A phenylalanine on one of the target's helices lay at the heart of the site, where side chains from the first and second helices of the binder converged on its ring. The target was a DUF2505 domain-containing protein from Amycolatopsis taiwanensis, and the starting design was a 66-residue, three-helix minibinder.

Target sequence: MAFPIEHRAEFTQSLAEVFTALSDRDALQTRLDAIGGINARVATYSHEGDQWSFLLRQGVGADKLPSFVRALHSGDIVVEREQTWARTGEKYTGTEKATVGPIPGDITARSELFVEGDVTVLRVDGEVKIRIPLIGGRFEGFVAGEVTKLLQRETEFTAQWLAAR

Starting binder sequence: DESSLSLSTLLLFIFILFLIFADSEEDFEELKEAFREIAEENAENGGFDVDEAMEAFDEFVEEYKQ

A model of the two together, with the target as the first chain:
Amino acid sequence: MAFPIEHRAEFTQSLAEVFTALSDRDALQTRLDAIGGINARVATYSHEGDQWSFLLRQGVGADKLPSFVRALHSGDIVVEREQTWARTGEKYTGTEKATVGPIPGDITARSELFVEGDVTVLRVDGEVKIRIPLIGGRFEGFVAGEVTKLLQRETEFTAQWLAAR
Amino acid sequence: DESSLSLSTLLLFIFILFLIFADSEEDFEELKEAFREIAEENAENGGFDVDEAMEAFDEFVEEYKQ
Repeated sequence: MAFPIEHRAEFTQSLAEVFTALSDRDALQTRLDAIGGINARVATYSHEGDQWSFLLRQGVGADKLPSFVRALHSGDIVVEREQTWARTGEKYTGTEKATVGPIPGDITARSELFVEGDVTVLRVDGEVKIRIPLIGGRFEGFVAGEVTKLLQRETEFTAQWLAAR
Repeated sequence: DESSLSLSTLLLFIFILFLIFADSEEDFEELKEAFREIAEENAENGGFDVDEAMEAFDEFVEEYKQ
């Protein structure tokens, strides 16, 4: 079973301006520096035609983990976020898949960026799935709540970044 | 994939969730309640003892906050 994520944000800037804030490599890194986790960075970035693909990576080095963690998990604790965007007619559509260290599961989402009236709208619909029988749902709920808070912070950052332009 | 849940594995996942997501006392309390629910459900299925699990959780959180 999976736990849903829903998020909607509105911006007063144009579709192109908002998409630049969401897809520009320097804008992505600036957001990660401001609200990303430890060592958050754009690991890969590609833009070909009407398609964009990003890999965002963050985490904690093994040398900074307590001994009980190192006894149970070798290596760094890594969060990877794979993101894509495509221009589709008068809107942009996106996908995301994120994984969190050794926790079995993933966070997935689909996004749309489009104009509605005189605002640009970002919609995100996703889910958290943790593959631990019987008990994964409780962790799914907690993670979904935290991801929703992160999406709100990212929206606020994006709005401030755009207002400063 | 986990074939069975151990207390140490559960504590590892809790630590990772604290490490990645929790940044307030409200987040810690929310995760503690989730952990309690899991421990209670696990105990019903013949898993680890709830009182022992909550004691381990409290010690674990104290180490994390150090």

All structures and outcomes described here were computed rather than measured, so any effect on binding is at best a plausible prediction.

At the start, binder helix 1 laid hydrophobic side chains against that ring, Phe139, and against a broad nonpolar surface that included the target's Phe68, Leu72, Ile77, Val79, Ile103 and Phe142. Helix 2 added salt bridges to the target's Arg138 and Lys149, and helix 3 reached Phe68.

The first design, Phe35→Leu in binder helix 2, scored above the starting sequence. The phenylalanine had made no lasting contact with the target, and the leucine only grazed Phe139. So light a touch hardly explained the gain, which may have come from packing within the binder. Leu35 was carried forward.

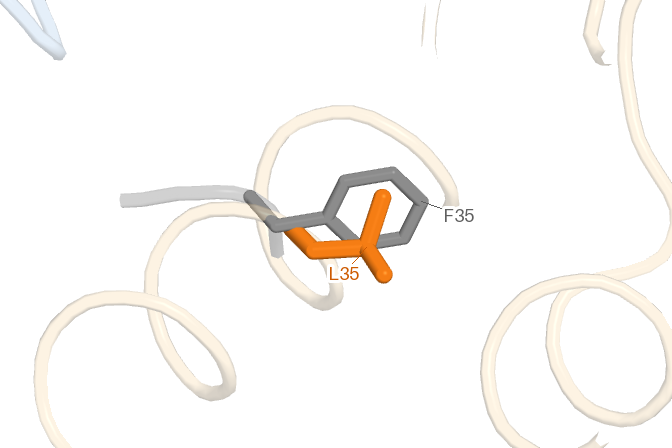
Binder Phe35→Leu, with the old side chain in gray and the new one in orange; target residues, blue in close-ups, are too distant to appear here. Throughout, dashed lines are the polar contacts of just the one model drawn; a bond that most other predictions lack is treated as absent in the text.

The paired helix 1 replacements Phe13→Met and Phe21→Asn scored far below the best design so far. Phe13 had rested on the target's Ile103, Pro104 and Ile132, and Phe21 on Val100, Phe142, Val143 and Glu146. The variant could not be placed reliably on the target. A small polar amide probably suited the largely nonpolar surroundings of position 21 poorly, although neither replacement was tested alone.

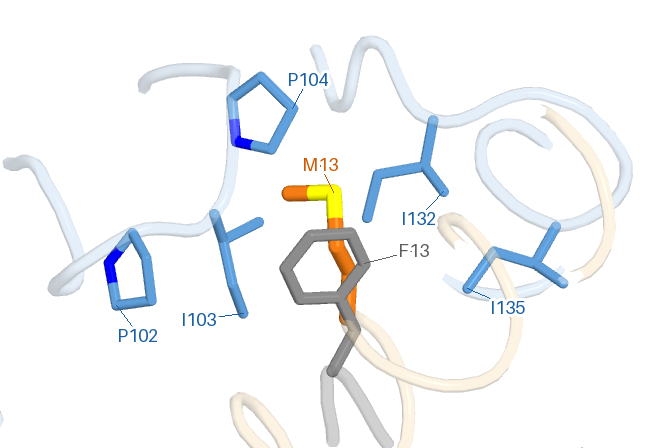
Phe13→Met, overlaid on the earlier design's pose, with target Ile103, Pro104 and Ile132.

A design combining Ile16→Leu and Leu17→Met was far inferior by the score. In the middle of helix 1, Ile16 had fitted against the target's Ile77, Pro102 and Ile103, and Leu17 against Ile103 and Phe139. No dependable binding arrangement was predicted afterwards. Both new residues were hydrophobic, which suggested that shape mattered at one or both positions.

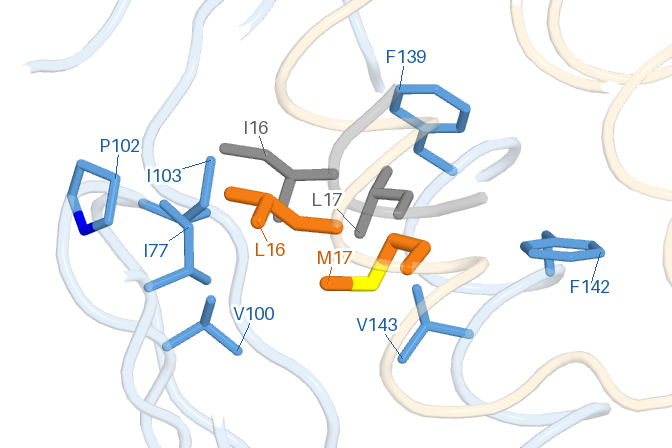
Ile16→Leu and Leu17→Met among target Ile77, Pro102, Ile103 and Phe139.

Glu37→Trp, in helix 2, scored below the best design so far. The glutamate had formed a salt bridge with the target's Arg138, whereas the tryptophan lay against Arg138 and Ile135. Binder Leu12 also picked up a contact with target His73. The added packing apparently did not make up for the lost charge pair, and Glu37 stayed.

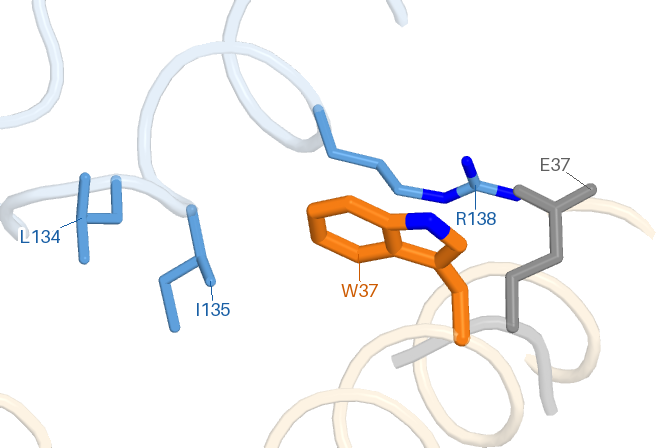
Glu37→Trp beside target Leu134, Ile135 and Arg138.

With Ile16→Glu, the design scored far below the best so far. The isoleucine's contacts with target Ile77, Pro102 and Ile103 gave way to an uncertain placement of the whole binder. A carboxylate is costly to remove from water, and these nonpolar side chains presumably offered it nothing in return.

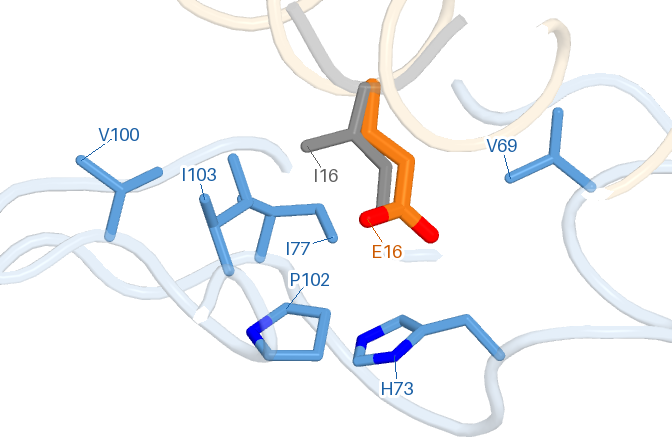
Ile16→Glu with target Ile77, Val100, Pro102 and Ile103.

Tyr64→Phe, near the end of helix 3, was superior by the score. The replacement removed only a hydroxyl group, and neither ring held a consistent contact with the target at this stage, so the interface contacts did not explain the result. Phe64 joined Leu35 in the best design so far.

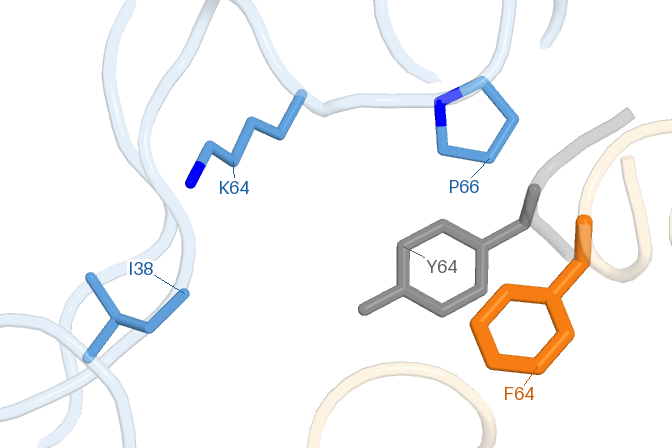
Binder Tyr64→Phe with the target's Ile38, Lys64 and Pro66.

Phe13→Val scored above the best design so far and was kept. The smaller helix 1 side chain gave up the target's Ile103 and Pro104, retained Ile132 and reached Phe139. Elsewhere, binder Leu31, Ala34 and Phe60 gained contacts with target Phe139, Arg138 and Phe68, respectively. Binder Leu11 and Leu12 parted from target Phe68 and Val69, and Glu41 lost its salt bridge to Arg138. Position 13 evidently did not require an aromatic ring, and the valine may have let the helices settle differently.

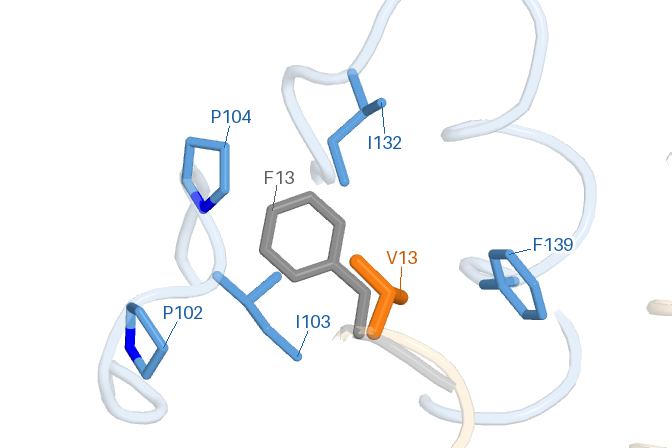
Phe13→Val with target Ile103, Pro104, Ile132 and Phe139.

Leu12→Trp, Ile38→Tyr and Ala56→Ile, one in each helix, were together far inferior by the score. Leu12 had touched the target's Leu72, Ile38 had nestled against Ile135, Arg138 and Phe139, and Ala56 had just brushed Phe68. The new design had no trustworthy position on the target. Every replacement added bulk, so crowding was a plausible cause, but it could not be traced to any one of them.

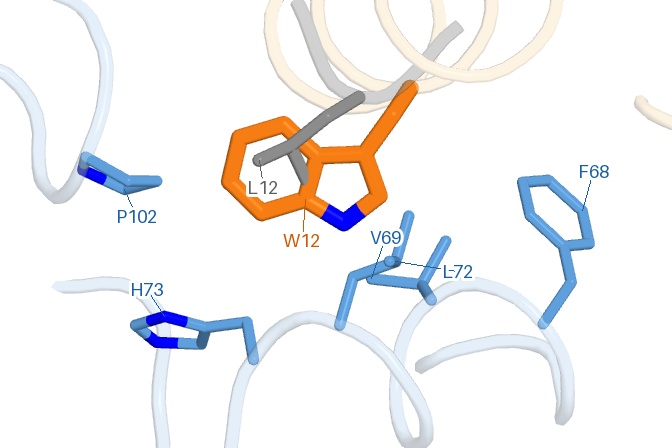
Leu12→Trp near target Phe68, Val69, Leu72 and His73.

The helix 2 replacement Glu30→Asp scored below the best design so far. Aspartate preserved the charge and the contact with target Phe142, but binder Ala34, Phe60 and Glu63 no longer packed against target Arg138, Pro66 and Ser67, respectively. The shorter side chain may have shifted the seating of the binder enough to affect helix 3.

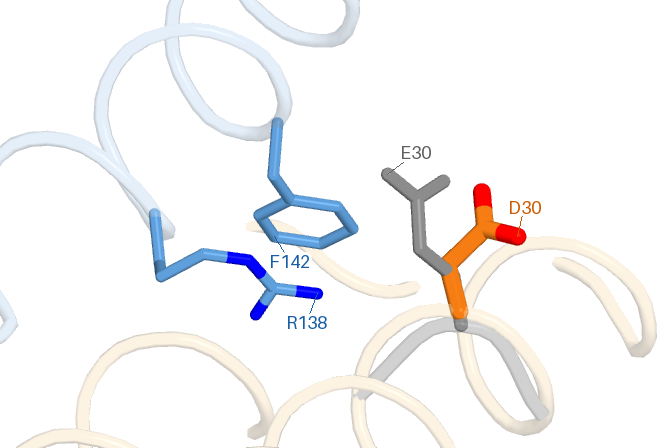
Glu30→Asp beside target Arg138 and Phe142.

Ile20→Asn, late in helix 1, scored far below the best design so far. The isoleucine had covered Ile77 and Val79 on a target strand, and with asparagine the complex could not be modelled with confidence. The two side chains are broadly similar in size, so the likelier problem was an amide facing residues whose side chains could not hydrogen-bond to it.

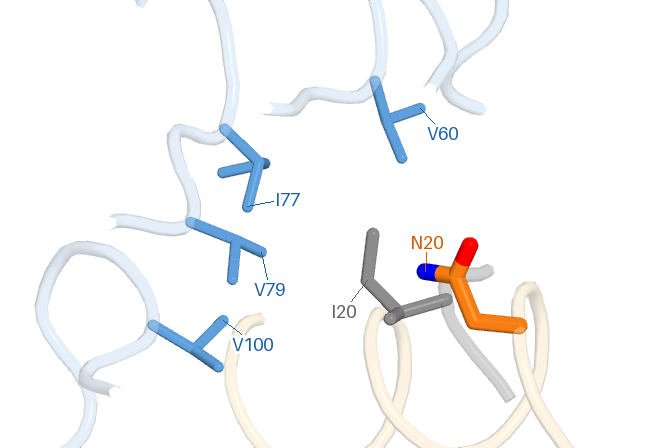
Ile20→Asn with target Val60, Ile77, Val79 and Val100.

By the score, Ala34→Asp was far inferior to the best design so far. The small helix 2 alanine had sat against the target's Arg138 and Phe139, and the aspartate variant found no convincing placement. Although a nearby arginine might seem to invite an acid, this position probably pressed the charge against the aromatic ring, with little access to water.

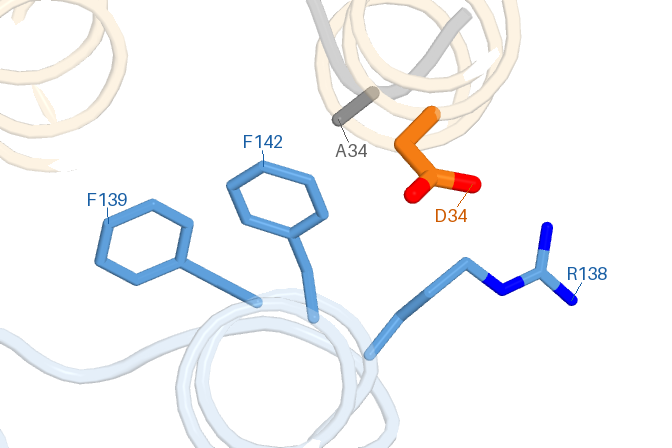
Ala34→Asp with target Arg138, Phe139 and Phe142.

Glu63→Gln, in helix 3, scored below the best design so far. The glutamate had packed against the target's Pro66 and Ser67 and hydrogen-bonded to both the backbone and the side chain of the serine. Glutamine merely skimmed Pro66, suggesting that the charged carboxylate was the better acceptor there. Binder Leu19 also moved from target Pro66 to Val60, while Leu17 and Ile38 lost their contacts with target Val143 and Arg138.

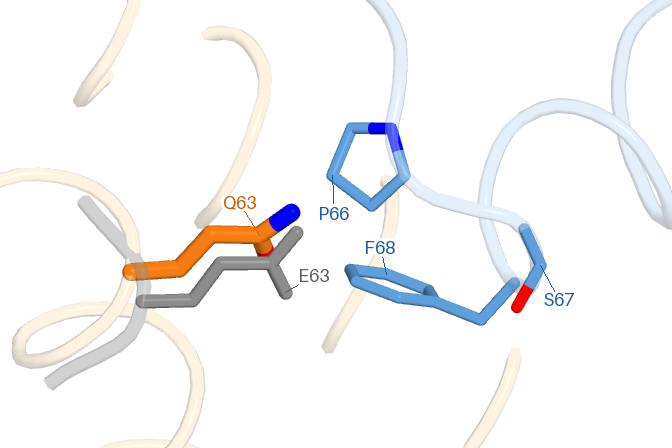
Glu63→Gln beside target Pro66, Ser67 and Phe68.

The design carrying Leu11→Ile was far inferior by the score. Leucine had made only glancing contact with target Leu72, and isoleucine made none that persisted. The target's Pro66 gained binder Phe15 and Phe64 as neighbours but lost Leu19, and binder Leu17 parted from target Val143. These shifts did not readily explain so large a drop, though branching close to the backbone may have disturbed helix 1.

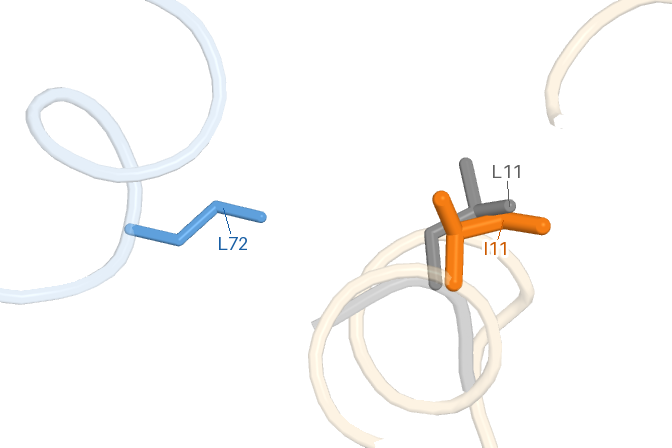
Leu11→Ile with target Leu72.

Leu11→Phe, Val13→Thr and Ile20→Leu, all in helix 1, together scored far below the best design so far. Leu11 had lain at the edge of target Leu72, Val13 against Ile132 and Phe139, and Ile20 against Ile77 and Val79. The variant's position was too uncertain for new contacts to be assigned. Bulk, polarity and branching all changed at once, and their effects could not be separated.

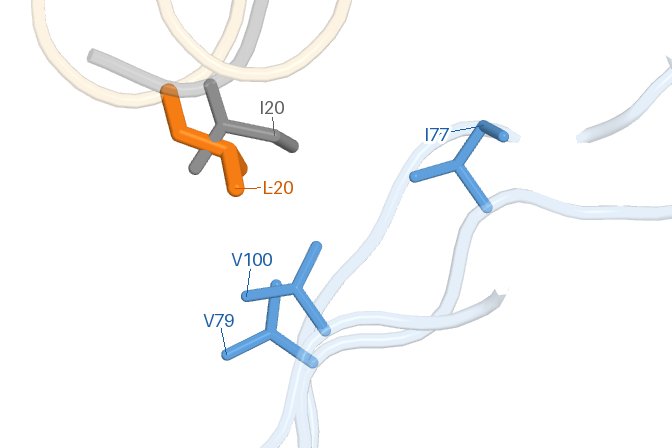
Ile20→Leu with target Ile77, Val79 and Val100.

Ile14→Gly in helix 1, with Ala34→Thr and Glu41→Asp in helix 2, scored above the best design so far. Glycine surrendered most of the isoleucine's contact with target Phe139, threonine kept the alanine's contacts with Arg138 and Phe139, and Asp41 formed a salt bridge to Arg138 where Glu41 had no longer held one. Binder Leu11, Leu12 and Phe15 gained target Phe68, Val69 and Pro66, while Val13, Leu19 and Ile20 lost Ile132, Pro66 and Ile77, respectively. The salt bridge may have helped, but the gain belonged to the set, and all three were retained. Position 34 had thus accommodated a small neutral residue, in contrast to the earlier aspartate.

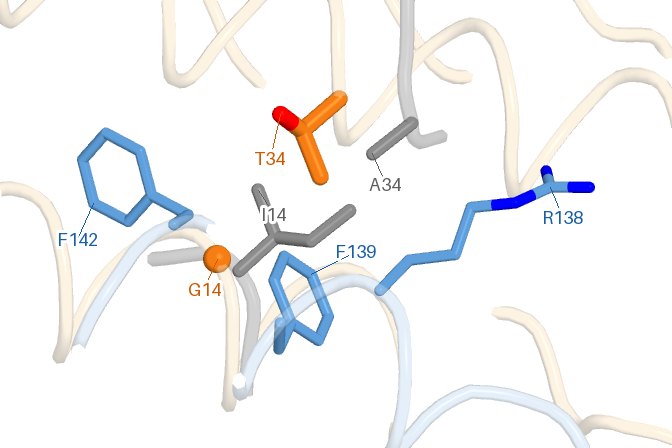
Ala34→Thr and Ile14→Gly with target Arg138, Phe139 and Phe142.

The combination of Leu10→Ala and Leu12→Met was far inferior by the score. Leu10 had leaned on the target's Phe139, whereas alanine scarcely reached Phe139 or Ile135. Methionine maintained the contacts of Leu12 with target Val69 and Leu72. Binder Thr9 and Val13 gained target Ile132 and Ile103, but Leu5, Ser8 and Leu11 lost Ile135, Leu72 and Phe68. Reduced cover of Phe139 by helix 1 was a plausible cause, although the methionine could have contributed.

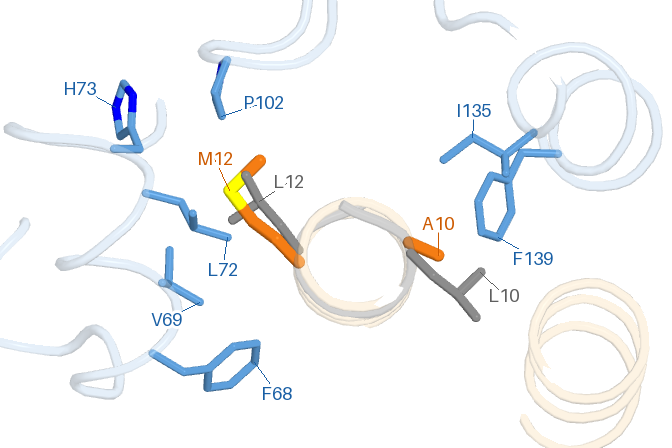
Leu12→Met and Leu10→Ala with target Val69, Leu72, Ile135 and Phe139.

Asp27→Ser in helix 2 and Phe60→Leu in helix 3 were jointly superior by the score, and both were kept. Asp27 had paired with the target's Lys149 but also lain against the like-charged Glu146. Serine instead hydrogen-bonded to Glu146, and binder Glu26 took up a salt bridge with Lys149. Leu60 held on to target Phe68 and added Pro66. Binder Ser8 moved from target Leu72 to Phe68, and binder Asp23 came near Glu146. Relief of repulsion at position 27, a better fit at position 60, or both could have accounted for the gain.

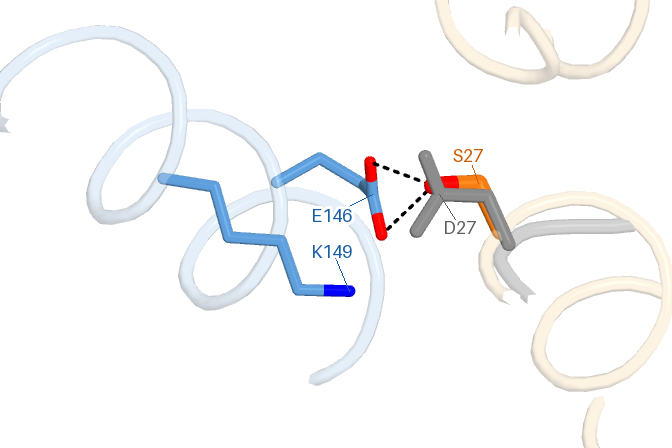
Asp27→Ser with target Glu146 and Lys149.

A design with Asp23→Arg and Glu29→Gln scored about level with the best so far and was not adopted. In the loop after helix 1, Asp23 had formed a salt bridge with target Arg153 while sitting near Glu146. Arginine hydrogen-bonded to the backbone of target Ile35 but approached the like charge of Arg153. Position 29, in helix 2, had no stable target contact in either form. Binder Val13 regained target Ile132, Leu17 and Thr34 lost Phe142, and Glu26 lost its pairing with Lys149. The gains and losses appeared to cancel.

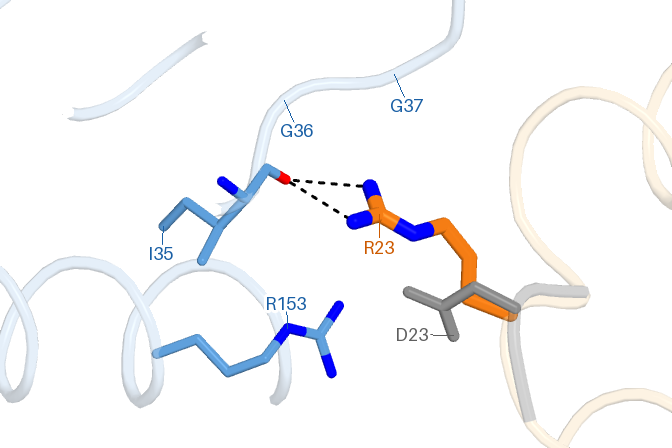
Asp23→Arg with the target's Ile35, Gly36, Gly37 and Arg153.

The best design overall carried Phe13→Val, Ile14→Gly, Asp27→Ser, Ala34→Thr, Phe35→Leu, Glu41→Asp, Phe60→Leu and Tyr64→Phe. It scored far above the starting design, and its interface was predicted with confidence.

Final binder sequence: DESSLSLSTLLLVGFILFLIFADSEESFEELKETLREIAEDNAENGGFDVDEAMEAFDELVEEFKQ

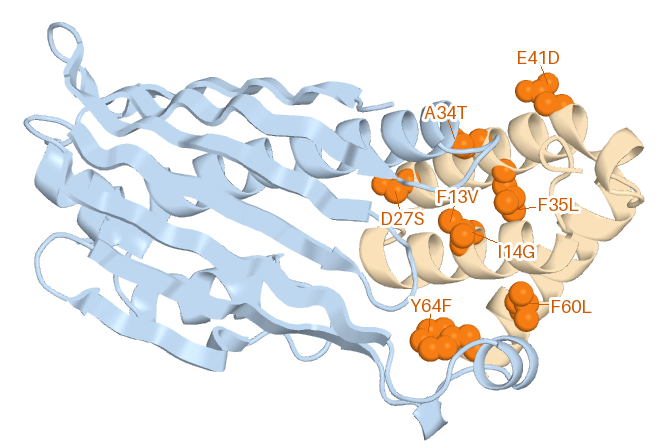
The final complex, with the target in pale blue, the binder in pale orange and the side chains that differ from the start as orange spheres.

The predictions favored a binder whose first helix presented a well-fitted hydrophobic face. Leu10, Val13 and Leu17 covered the target's Phe139, Leu11, Leu12 and Phe15 met the stretch from Pro66 to Leu72, and Phe21 lay on Phe142 and Val143. Binder Ile16, Leu19 and Ile20 filled the region around target Ile77, Val79 and Ile103. On helix 2, the favored pattern was a small neutral residue at 34 and isoleucine at 38 against target Phe139, acids at 37 and 41 for Arg138, glutamate at 30 beside Phe142, and serine at 27 facing Glu146. Helix 3 supplied Leu60 and Phe64 around target Pro66, and Glu63 as a hydrogen-bond acceptor for Ser67.

The predictions most clearly disfavored a charge at binder position 16 or 34, a polar amide at 20, and isoleucine at 11. Smaller penalties followed from shortening Glu30 or giving up the carboxylate at 37 or 63. Extra bulk was no dependable route to better predicted binding, since valine outscored phenylalanine at 13 and leucine outscored it at 35.